Designing a nanobody against a GlcG/HbpS family heme-binding protein

The target, a GlcG/HbpS family heme-binding protein from Pseudomonadota (possibly one domain of it): MMIEHEALYDLIAPYLDRQKAAAAPIAVAICDGHGDLLFFLRMPSVSLHSGVLAQNKAYTAARDRQATQAIGEWSRQSGRMLSYWSDPRFTGFAGGVPLWLQGQVVAAVGISGLSEAQDHELASEIISVLGTYLNR

The starting nanobody: QVQLVESGGGLVQAGGSLRLSCTASGRTSSIIASAWFRQAPGKEREFLATVDWKSGITYYMDSVKGRFTISRDKGKNTVYLQMDSLKPEDTAVYYCTANEIIGEFIIYWGQGTQVTVSS

In silico complex, binder last:
């Protein structure tokens, strides 16, 4: 996935501004389809572990090619632990969402600092505007 | 499935204004964002602007920033493109899109509406 850094910042900045205005700080991570980090920001008042978790959510969504919400649901339903994947970065906490374009995952977004449902929703909003931009 | 219908295209003099509408029908509850694209004869399709349905947050390409305004009306399932200070270079077929995420990123396209700007 190729995107200019300025465009990436411009797409994300309004969402960061919304969270700041709402006093609902987040960490956000965006990675490519391989899980390599492209963008990370942790708002100052969000916990340090939320920064690590946002990155791991993006990484997990990219490498497993599905939302981390679905992985968490699988773990609960099967009774199997995520450690079975042999990747210590994997997480089943919702908030990681992959971007699929033309049958391939080309990016993923990870959000931490809100409820799991809110993290997933915000990640989905960012993925939608990113996917639209990448269809240019 | 989501169907999109553009309207409001036509002939306008340079310097004029035009407002495009795009109405979504079908299973619209999963739409997350909408956008406008255009394609002039002999040119590649060009992304113009996008709007987040929930928040109303927008993003514009530099080519139209300050002249075009994207907006949405959630109650009418409609996205608008207000085009001001039109130039002959804005002559194109204009397409709206909507997207959703149901496992995959899915983008729907309208059939397009012609905008012609005369000098």
């Amino acid at each position: 996935m190729m995107i200019e850094h300025e465009a990436l910042y411009d797409l994300i900045a309004p969402y960061l501004d919304r969270q700041k205005a709402a006093a609902a700080p987040i960490a956000v991570a965006i990675c490519d389809g391989h899980g390599d980090l492209l963008f990370f920001l942790r708002m100052p008042s969000v916990s340090l572990h939320s920064g690590v978790l946002a990155q791991n959510k993006a990484y997990t969504a990219a490498r497993d090619r599905q939302a981390t919400q679905a992985i968490g649901e699988w773990s609960r339903q099967s009774g199997r632990m995520l450690s079975y994947w042999s990747d210590p970065r994997f997480t089943g906490f919702a908030g990681g969402v992959p971007l699929w374009l033309q049958g391939q995952v080309v990016a993923a977004v990870g959000i931490s600092g809100l409820s799991e449902a809110q993290d997933h929703e915000l990640a989905s909003e960012i993925i939608s505007v990113l996917g639209t931009y990448l269809n240019r | 499935q989501v169907q999109l219908v553009e309207s409001g295209g036509g002939l306008v003099q340079a310097g004029g204004s035009l407002r495009l509408s795009c109405t979504a029908s079908g299973r619209t509850s999963s739409i997350i964002a909408s956008a406008w694209f255009r394609q002039a004869p002999g040119k590649e399709r060009e992304f113009l602007a996008t709007v987040d349905w929930k928040s109303g947050i927008t993003y514009y390409m530099d080519s139209v920033k300050g002249r075009f305004t994207i907006s949405r009306d959630k109650g009418k399932n409609t996205v608008y493109l207000q085009m001001d200070s039109l130039k002959p270079e804005d002559t194109a077929v204009y397409y709206c899109t909507a997207n959703e995420i149901i496992g995959e990123f899915i983008i729907y396209w309208g059939q397009g509406t012609q905008v012609t700007v005369s000098s």

The site lay mainly on two helical stretches of the target, one from Asp10 to Arg18 and the other from Glu121 to Asn135, with strand residues including Leu99, Trp100 and Leu101 alongside. The nanobody met it with all three CDRs and part of its framework. Numbering is sequential along each chain and follows no antibody scheme. All structures and binding changes here were predicted by computation, and none was measured. Each design was made from the running best and compared with it, beginning with the starting nanobody.

1. With S55G and F105E, the nanobody was predicted to bind far more weakly. Phe105 in CDR3 had rested against the target's Leu99, Leu101, Ser128 and Gly131, while Ser55 in CDR2 only grazed the target. The mutant could not be placed reliably, so its contacts were unknown. Putting a charge on that leucine patch was the likelier cause, although the glycine may have contributed.

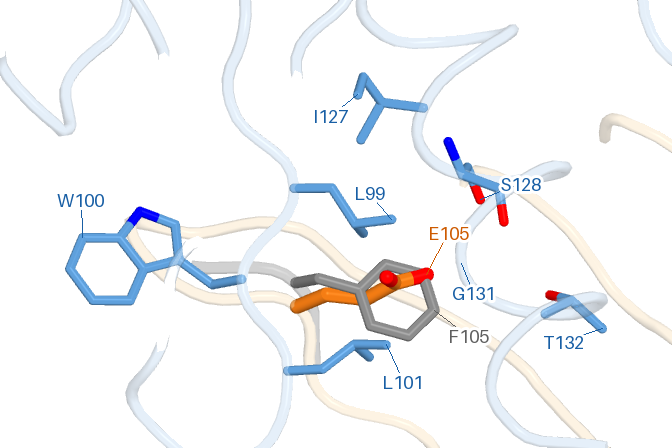
F105E beside the target's Leu99, Leu101, Ser128 and Gly131, with the old side chain gray, the new one orange and target residues blue. Here and below, any dashes link polar atoms that lie close in one sampled model; some don't hold up in repeat predictions, and the text doesn't count them.

2. S30G, D52T and E100K increased predicted affinity and gave a new running best. Asp52 in CDR2 had hydrogen-bonded to the target's Tyr15, but it also sat close to the negative charge of the target's Glu125. Thr52 gave up that bond and lay against Glu125 without the repulsion, and nearby Ser55 gained hydrogen bonds to the target's Arg18 and Glu125. Binder positions 30 and 100 made no lasting contact before or after. Charge relief was a plausible explanation, though no mutation was tested alone.

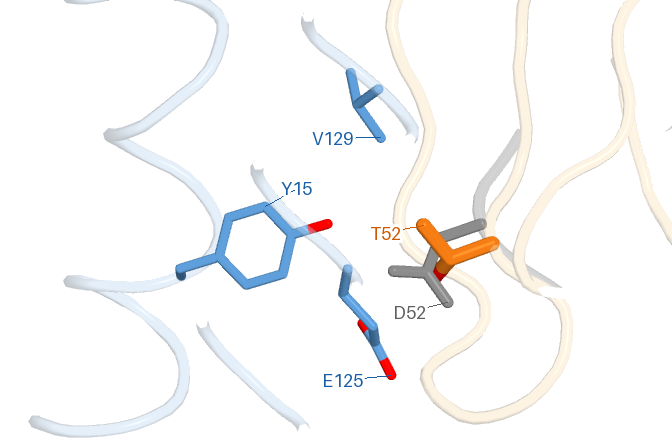
D52T with the target's Tyr15, Glu125 and Val129.

3. T50M and Y59F, both in CDR2, left predicted affinity about the same and were not kept. Met50 reached the target's Thr132 as well as the Val129 that threonine had touched. Phe59 stayed on the target's Leu11 but exchanged Asp10 and Tyr133 for Pro14, Tyr15 and Val129. With small losses elsewhere, the pair seemed to rearrange the packing without improving it.

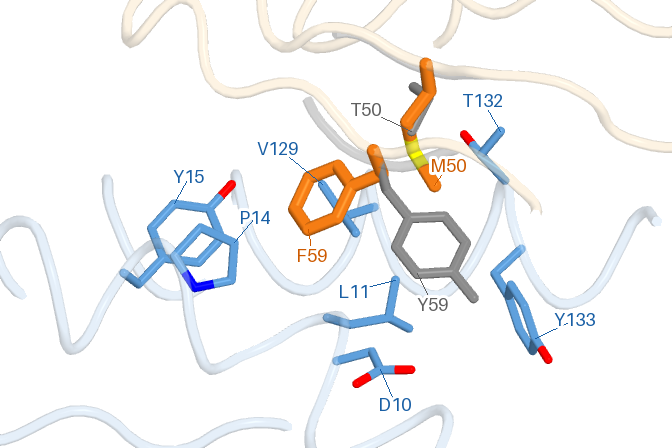
Y59F and T50M among the target's Leu11, Pro14, Tyr15, Val129, Thr132 and Tyr133.

4. The design with I57Y and Y59W came out ahead in the prediction and became the running best. Tyr57 in CDR2 kept isoleucine's contacts with the target's Pro14 and Tyr15, left Arg18, reached Val129 and hydrogen-bonded to the backbone of Leu11. Trp59 retained the target's Asp10, Leu11 and Tyr133 and added Ala7 and Val129. The larger rings probably covered more of the nonpolar surface across the two helices, but their shares could not be separated.

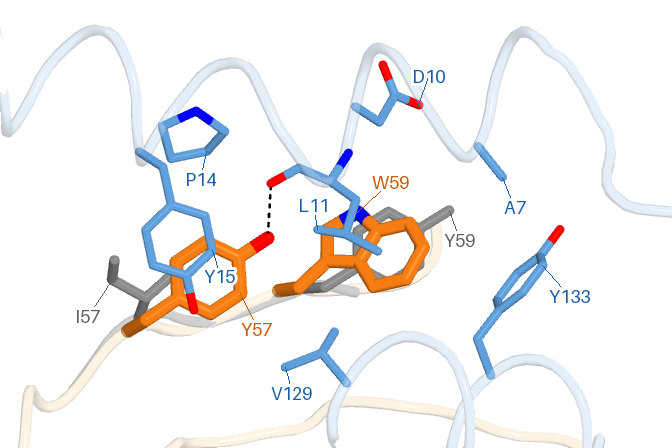
I57Y and Y59W against the target's Ala7, Asp10, Leu11, Pro14, Tyr15, Val129 and Tyr133.

5. A33L and Y57I were predicted to stabilize the complex, and this design took over as the running best. Ala33 in CDR1 had hardly reached the target's Ser128, whereas Leu33 sat against Ser128, Val129 and Thr132, apparently filling unused space. The restored Ile57 gave up tyrosine's backbone hydrogen bond and returned to the target's Pro14, Tyr15 and Arg18. Trp59 was carried forward and now hydrogen-bonded to the backbone of the target's Asp10. Tyr57 was thus dispensable in this setting.

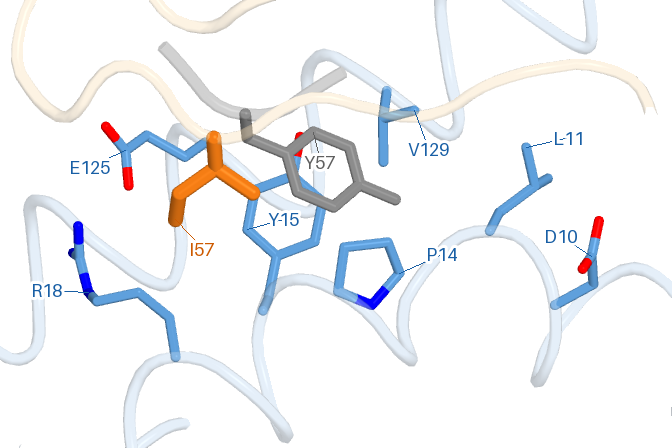
Y57I next to the target's Leu11, Pro14, Tyr15, Arg18 and Val129.

6. Predicted affinity fell steeply with I32D, N99I and F105E. Ile32 in CDR1 had lain along the target's Ser124, Glu125 and Ser128, Asn99 in CDR3 had hydrogen-bonded to Ser128, and Phe105 had covered the leucine patch. No dependable model of the new complex emerged. Each mutation had a possible cost: an acid beside the target's Glu125, a lost hydrogen bond, and again a charge on nonpolar surface.

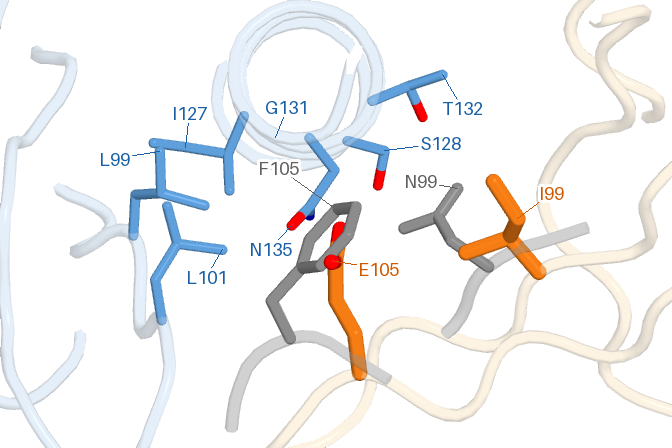
F105E and N99I near the target's Leu99, Leu101, Ser128, Gly131 and Thr132.

7. L33F and I57F were predicted to be harmful together. Each phenylalanine touched the same target residues as its predecessor: Ser128, Val129 and Thr132 from position 33, and Pro14, Tyr15 and Arg18 from position 57. However, the binder's Ile32 lost its hold on the target's Ser124, Glu125 and Ser128. The bulkier ring next door may have lifted it off the helix.

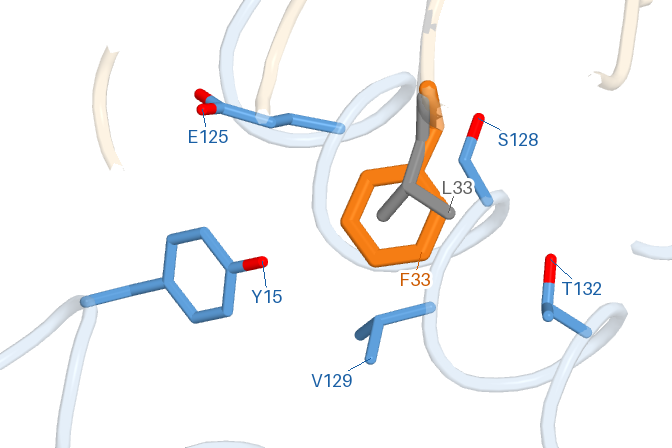
L33F facing the target's Ser128, Val129 and Thr132.

8. With T52W and I107Q, the complex was predicted to be greatly destabilized. Thr52 had fitted against the target's Tyr15 and Glu125, and Ile107 in CDR3 against Thr132 and Asn135. The mutant's position on the target was too uncertain to read contacts from. Tryptophan may have been too large for its slot, and glutamine may have been a poor substitute for nonpolar packing.

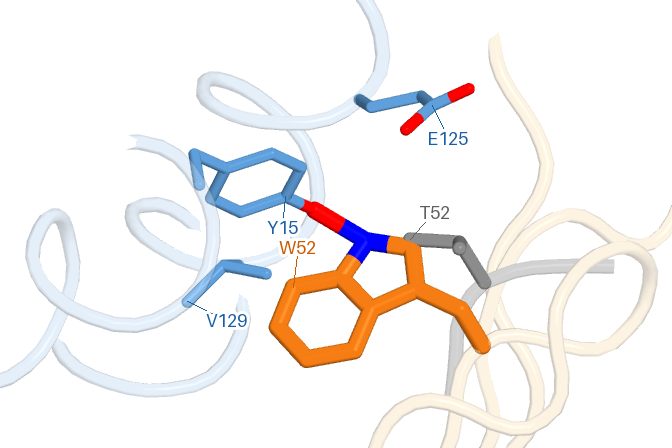
T52W with the target's Tyr15, Glu125 and Val129.

9. T52S and K54R were predicted to be harmless but no help, so the running best stood. Ser52 traded threonine's packing on the target's Tyr15 and Glu125 for a hydrogen bond to Glu125. Arg54 in CDR2 kept lysine's salt bridge with the target's Glu121. Both swaps preserved the basic chemistry, which probably explained the even result.

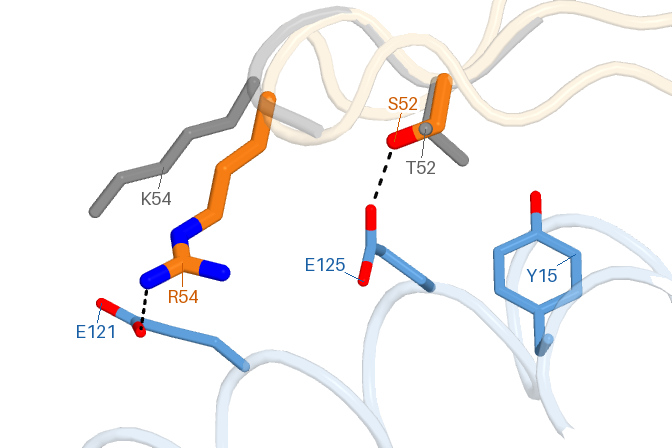
K54R and T52S beside the target's Tyr15, Glu121 and Glu125.

10. The combination of K54G, W59Y and E104R came out behind in the prediction. Gly54 made a backbone hydrogen bond to the target's Glu125 but could not keep the salt bridge with Glu121. Trp59 had hydrogen-bonded to the target's Asp10 and rested on Leu11 and Pro14; Tyr59 touched Asp10, Leu11 and Tyr133 without that bonding. Arg104 in CDR3 lay against the target's Trp100 as glutamate had, so suspicion fell mainly on the two CDR2 mutations.

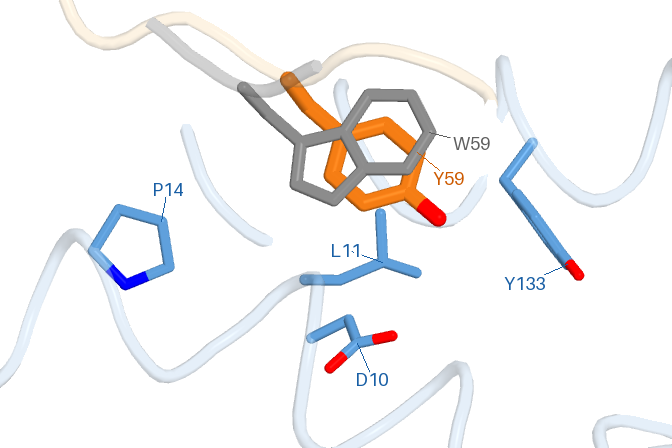
W59Y with the target's Asp10, Leu11, Pro14 and Tyr133.

11. K54G, W59Y and I107D decreased predicted affinity by a large margin. The salt bridge to the target's Glu121 and the hydrogen bonding to its Asp10 were lost again. In addition, Asp107 scarcely reached the target's Asn135, where isoleucine had packed on both Thr132 and Asn135. The steeper drop than in design 10 pointed to Asp107, although that design also differed in carrying Arg104.

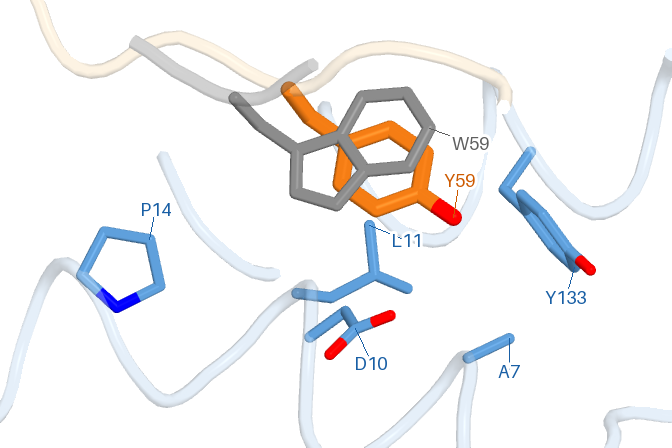
W59Y near the target's Ala7, Asp10, Leu11, Pro14 and Tyr133.

12. I32L and K54R made no real difference to predicted binding and were not adopted. Arg54 again held the salt bridge with the target's Glu121. Leu32 only brushed the target's Ser124 and Ser128, where isoleucine had made fuller contact, including with Glu125. Close packing from position 32 therefore seemed less essential than it looked, and its loss may not fully explain design 7.

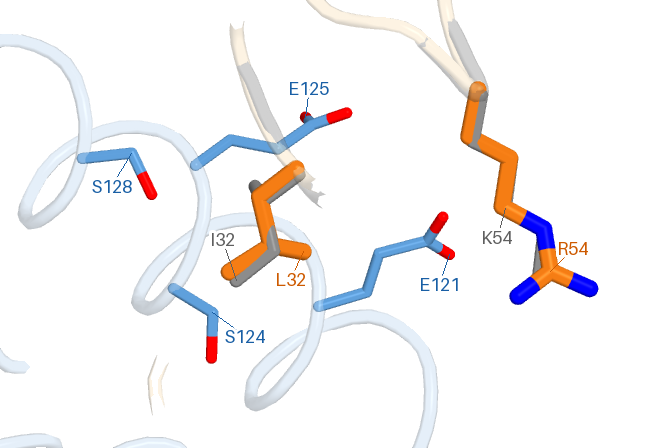
I32L and K54R along the target's Glu121, Ser124, Glu125 and Ser128.

13. The design carrying I57K, T97V and I101F was predicted to bind much more weakly. Ile57 had covered the target's Pro14, Tyr15 and Arg18. In CDR3, Ile101 had sat on the target's Ser124 and Ile127, and Thr97 had only skimmed Thr132. With no trustworthy placement of the mutant, the cause stayed open. Lysine could have been repelled by the target's Arg18, or phenylalanine could have crowded the helix.

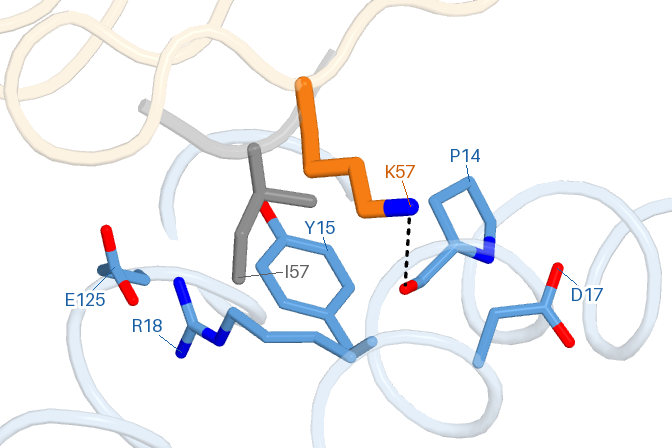
I57K close to the target's Pro14, Tyr15, Asp17 and Arg18.

14. S55W, I57Y and F105H came out far behind in the prediction. Trp55 leaned on the target's Arg18 but lost serine's hydrogen bonds to Arg18 and Glu125. Tyr57 kept the target's Pro14 and Tyr15. His105 all but left the interface, abandoning the target's Leu99, Leu101, Gly131 and Thr132. Since Tyr57 had been part of an earlier gain, the other two mutations were the likelier causes, and the smaller, more polar histidine seemed ill suited to the leucine patch.

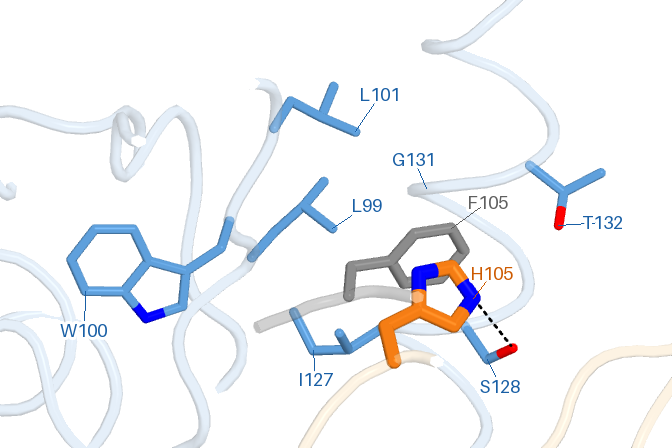
F105H by the target's Leu99, Leu101, Ser128, Gly131 and Thr132.

15. I32T and L33F were predicted to be very harmful. Thr32 replaced isoleucine's packing along the helix with a hydrogen bond to the target's Ser128, and Phe33 touched the same residues as leucine had. In CDR3, Asn99 lost its packing on the target's Ser128, and Ile101 its contact with Ser124. As in design 7, Phe33 came with loosened neighbours, which suggested excess bulk, though the polar Thr32 may have added to the cost.

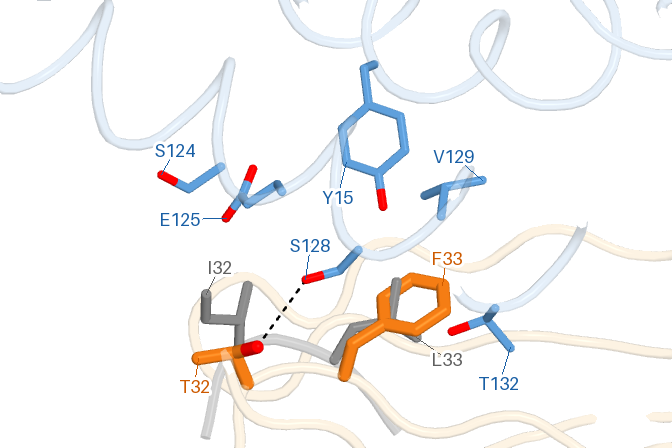
L33F and I32T against the target's Ser124, Glu125, Ser128, Val129 and Thr132.

16. Predicted affinity decreased with T52L and W59Y. Leu52 touched the target's Tyr15 and Glu125 as threonine had, but nearby Ser55 lost its hydrogen bond to Glu125, perhaps through crowding. Tyr59 stayed on the target's Asp10 and Leu11, without tryptophan's hydrogen bonding or its contact with Pro14. Every return to Tyr59 had come out behind in the prediction, though always alongside other mutations.

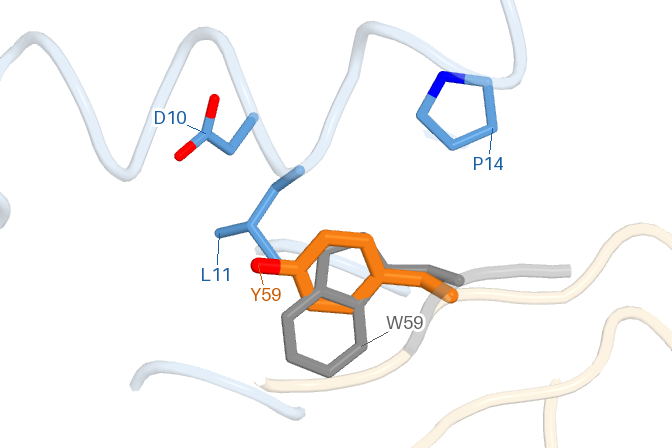
W59Y with the target's Asp10, Leu11 and Pro14.

The best design overall was design 5: QVQLVESGGGLVQAGGSLRLSCTASGRTSGIILSAWFRQAPGKEREFLATVTWKSGITWYMDSVKGRFTISRDKGKNTVYLQMDSLKPEDTAVYYCTANKIIGEFIIYWGQGTQVTVSS

It differed from the start by S30G, A33L, D52T, Y59W and E100K, with position 57 back at isoleucine. It was predicted to bind far more tightly than the starting nanobody, and its interface was modelled with confidence.

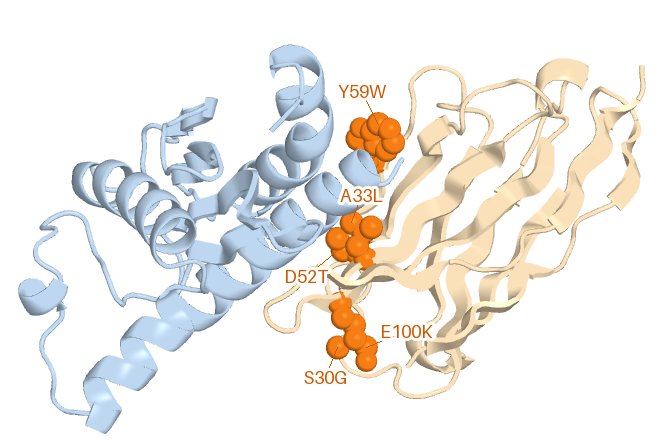
The whole final complex, with the target pale blue, the binder pale orange and the side chains that differ from the start as orange spheres.

For this target, the predictions favored nonpolar side chains of the right size across the helices and the leucine patch, with the caveat that mutations were always tried in groups. On the binder, that meant phenylalanine at 105 over the target's Leu99 and Leu101, leucine at 33 over Val129 and Thr132, and tryptophan at 59 by Asp10, Leu11 and Pro14. Isoleucine suited 57 on the target's Pro14 and Tyr15, and also 101 and 107 along the other helix, while 32 accepted isoleucine or leucine. The binder's framework residues Phe37 and Phe47 completed the packing around the target's Thr132.

Facing the target's acidic Glu121 and Glu125, the predictions favored lysine or arginine at binder position 54, a small neutral threonine or serine at 52, and a hydrogen-bonding serine at 55. They argued against acids close to the target's Glu125, polar or charged replacements at binder positions 32, 105 and 107, lysine at 57, and extra bulk at 33, 52 and 55.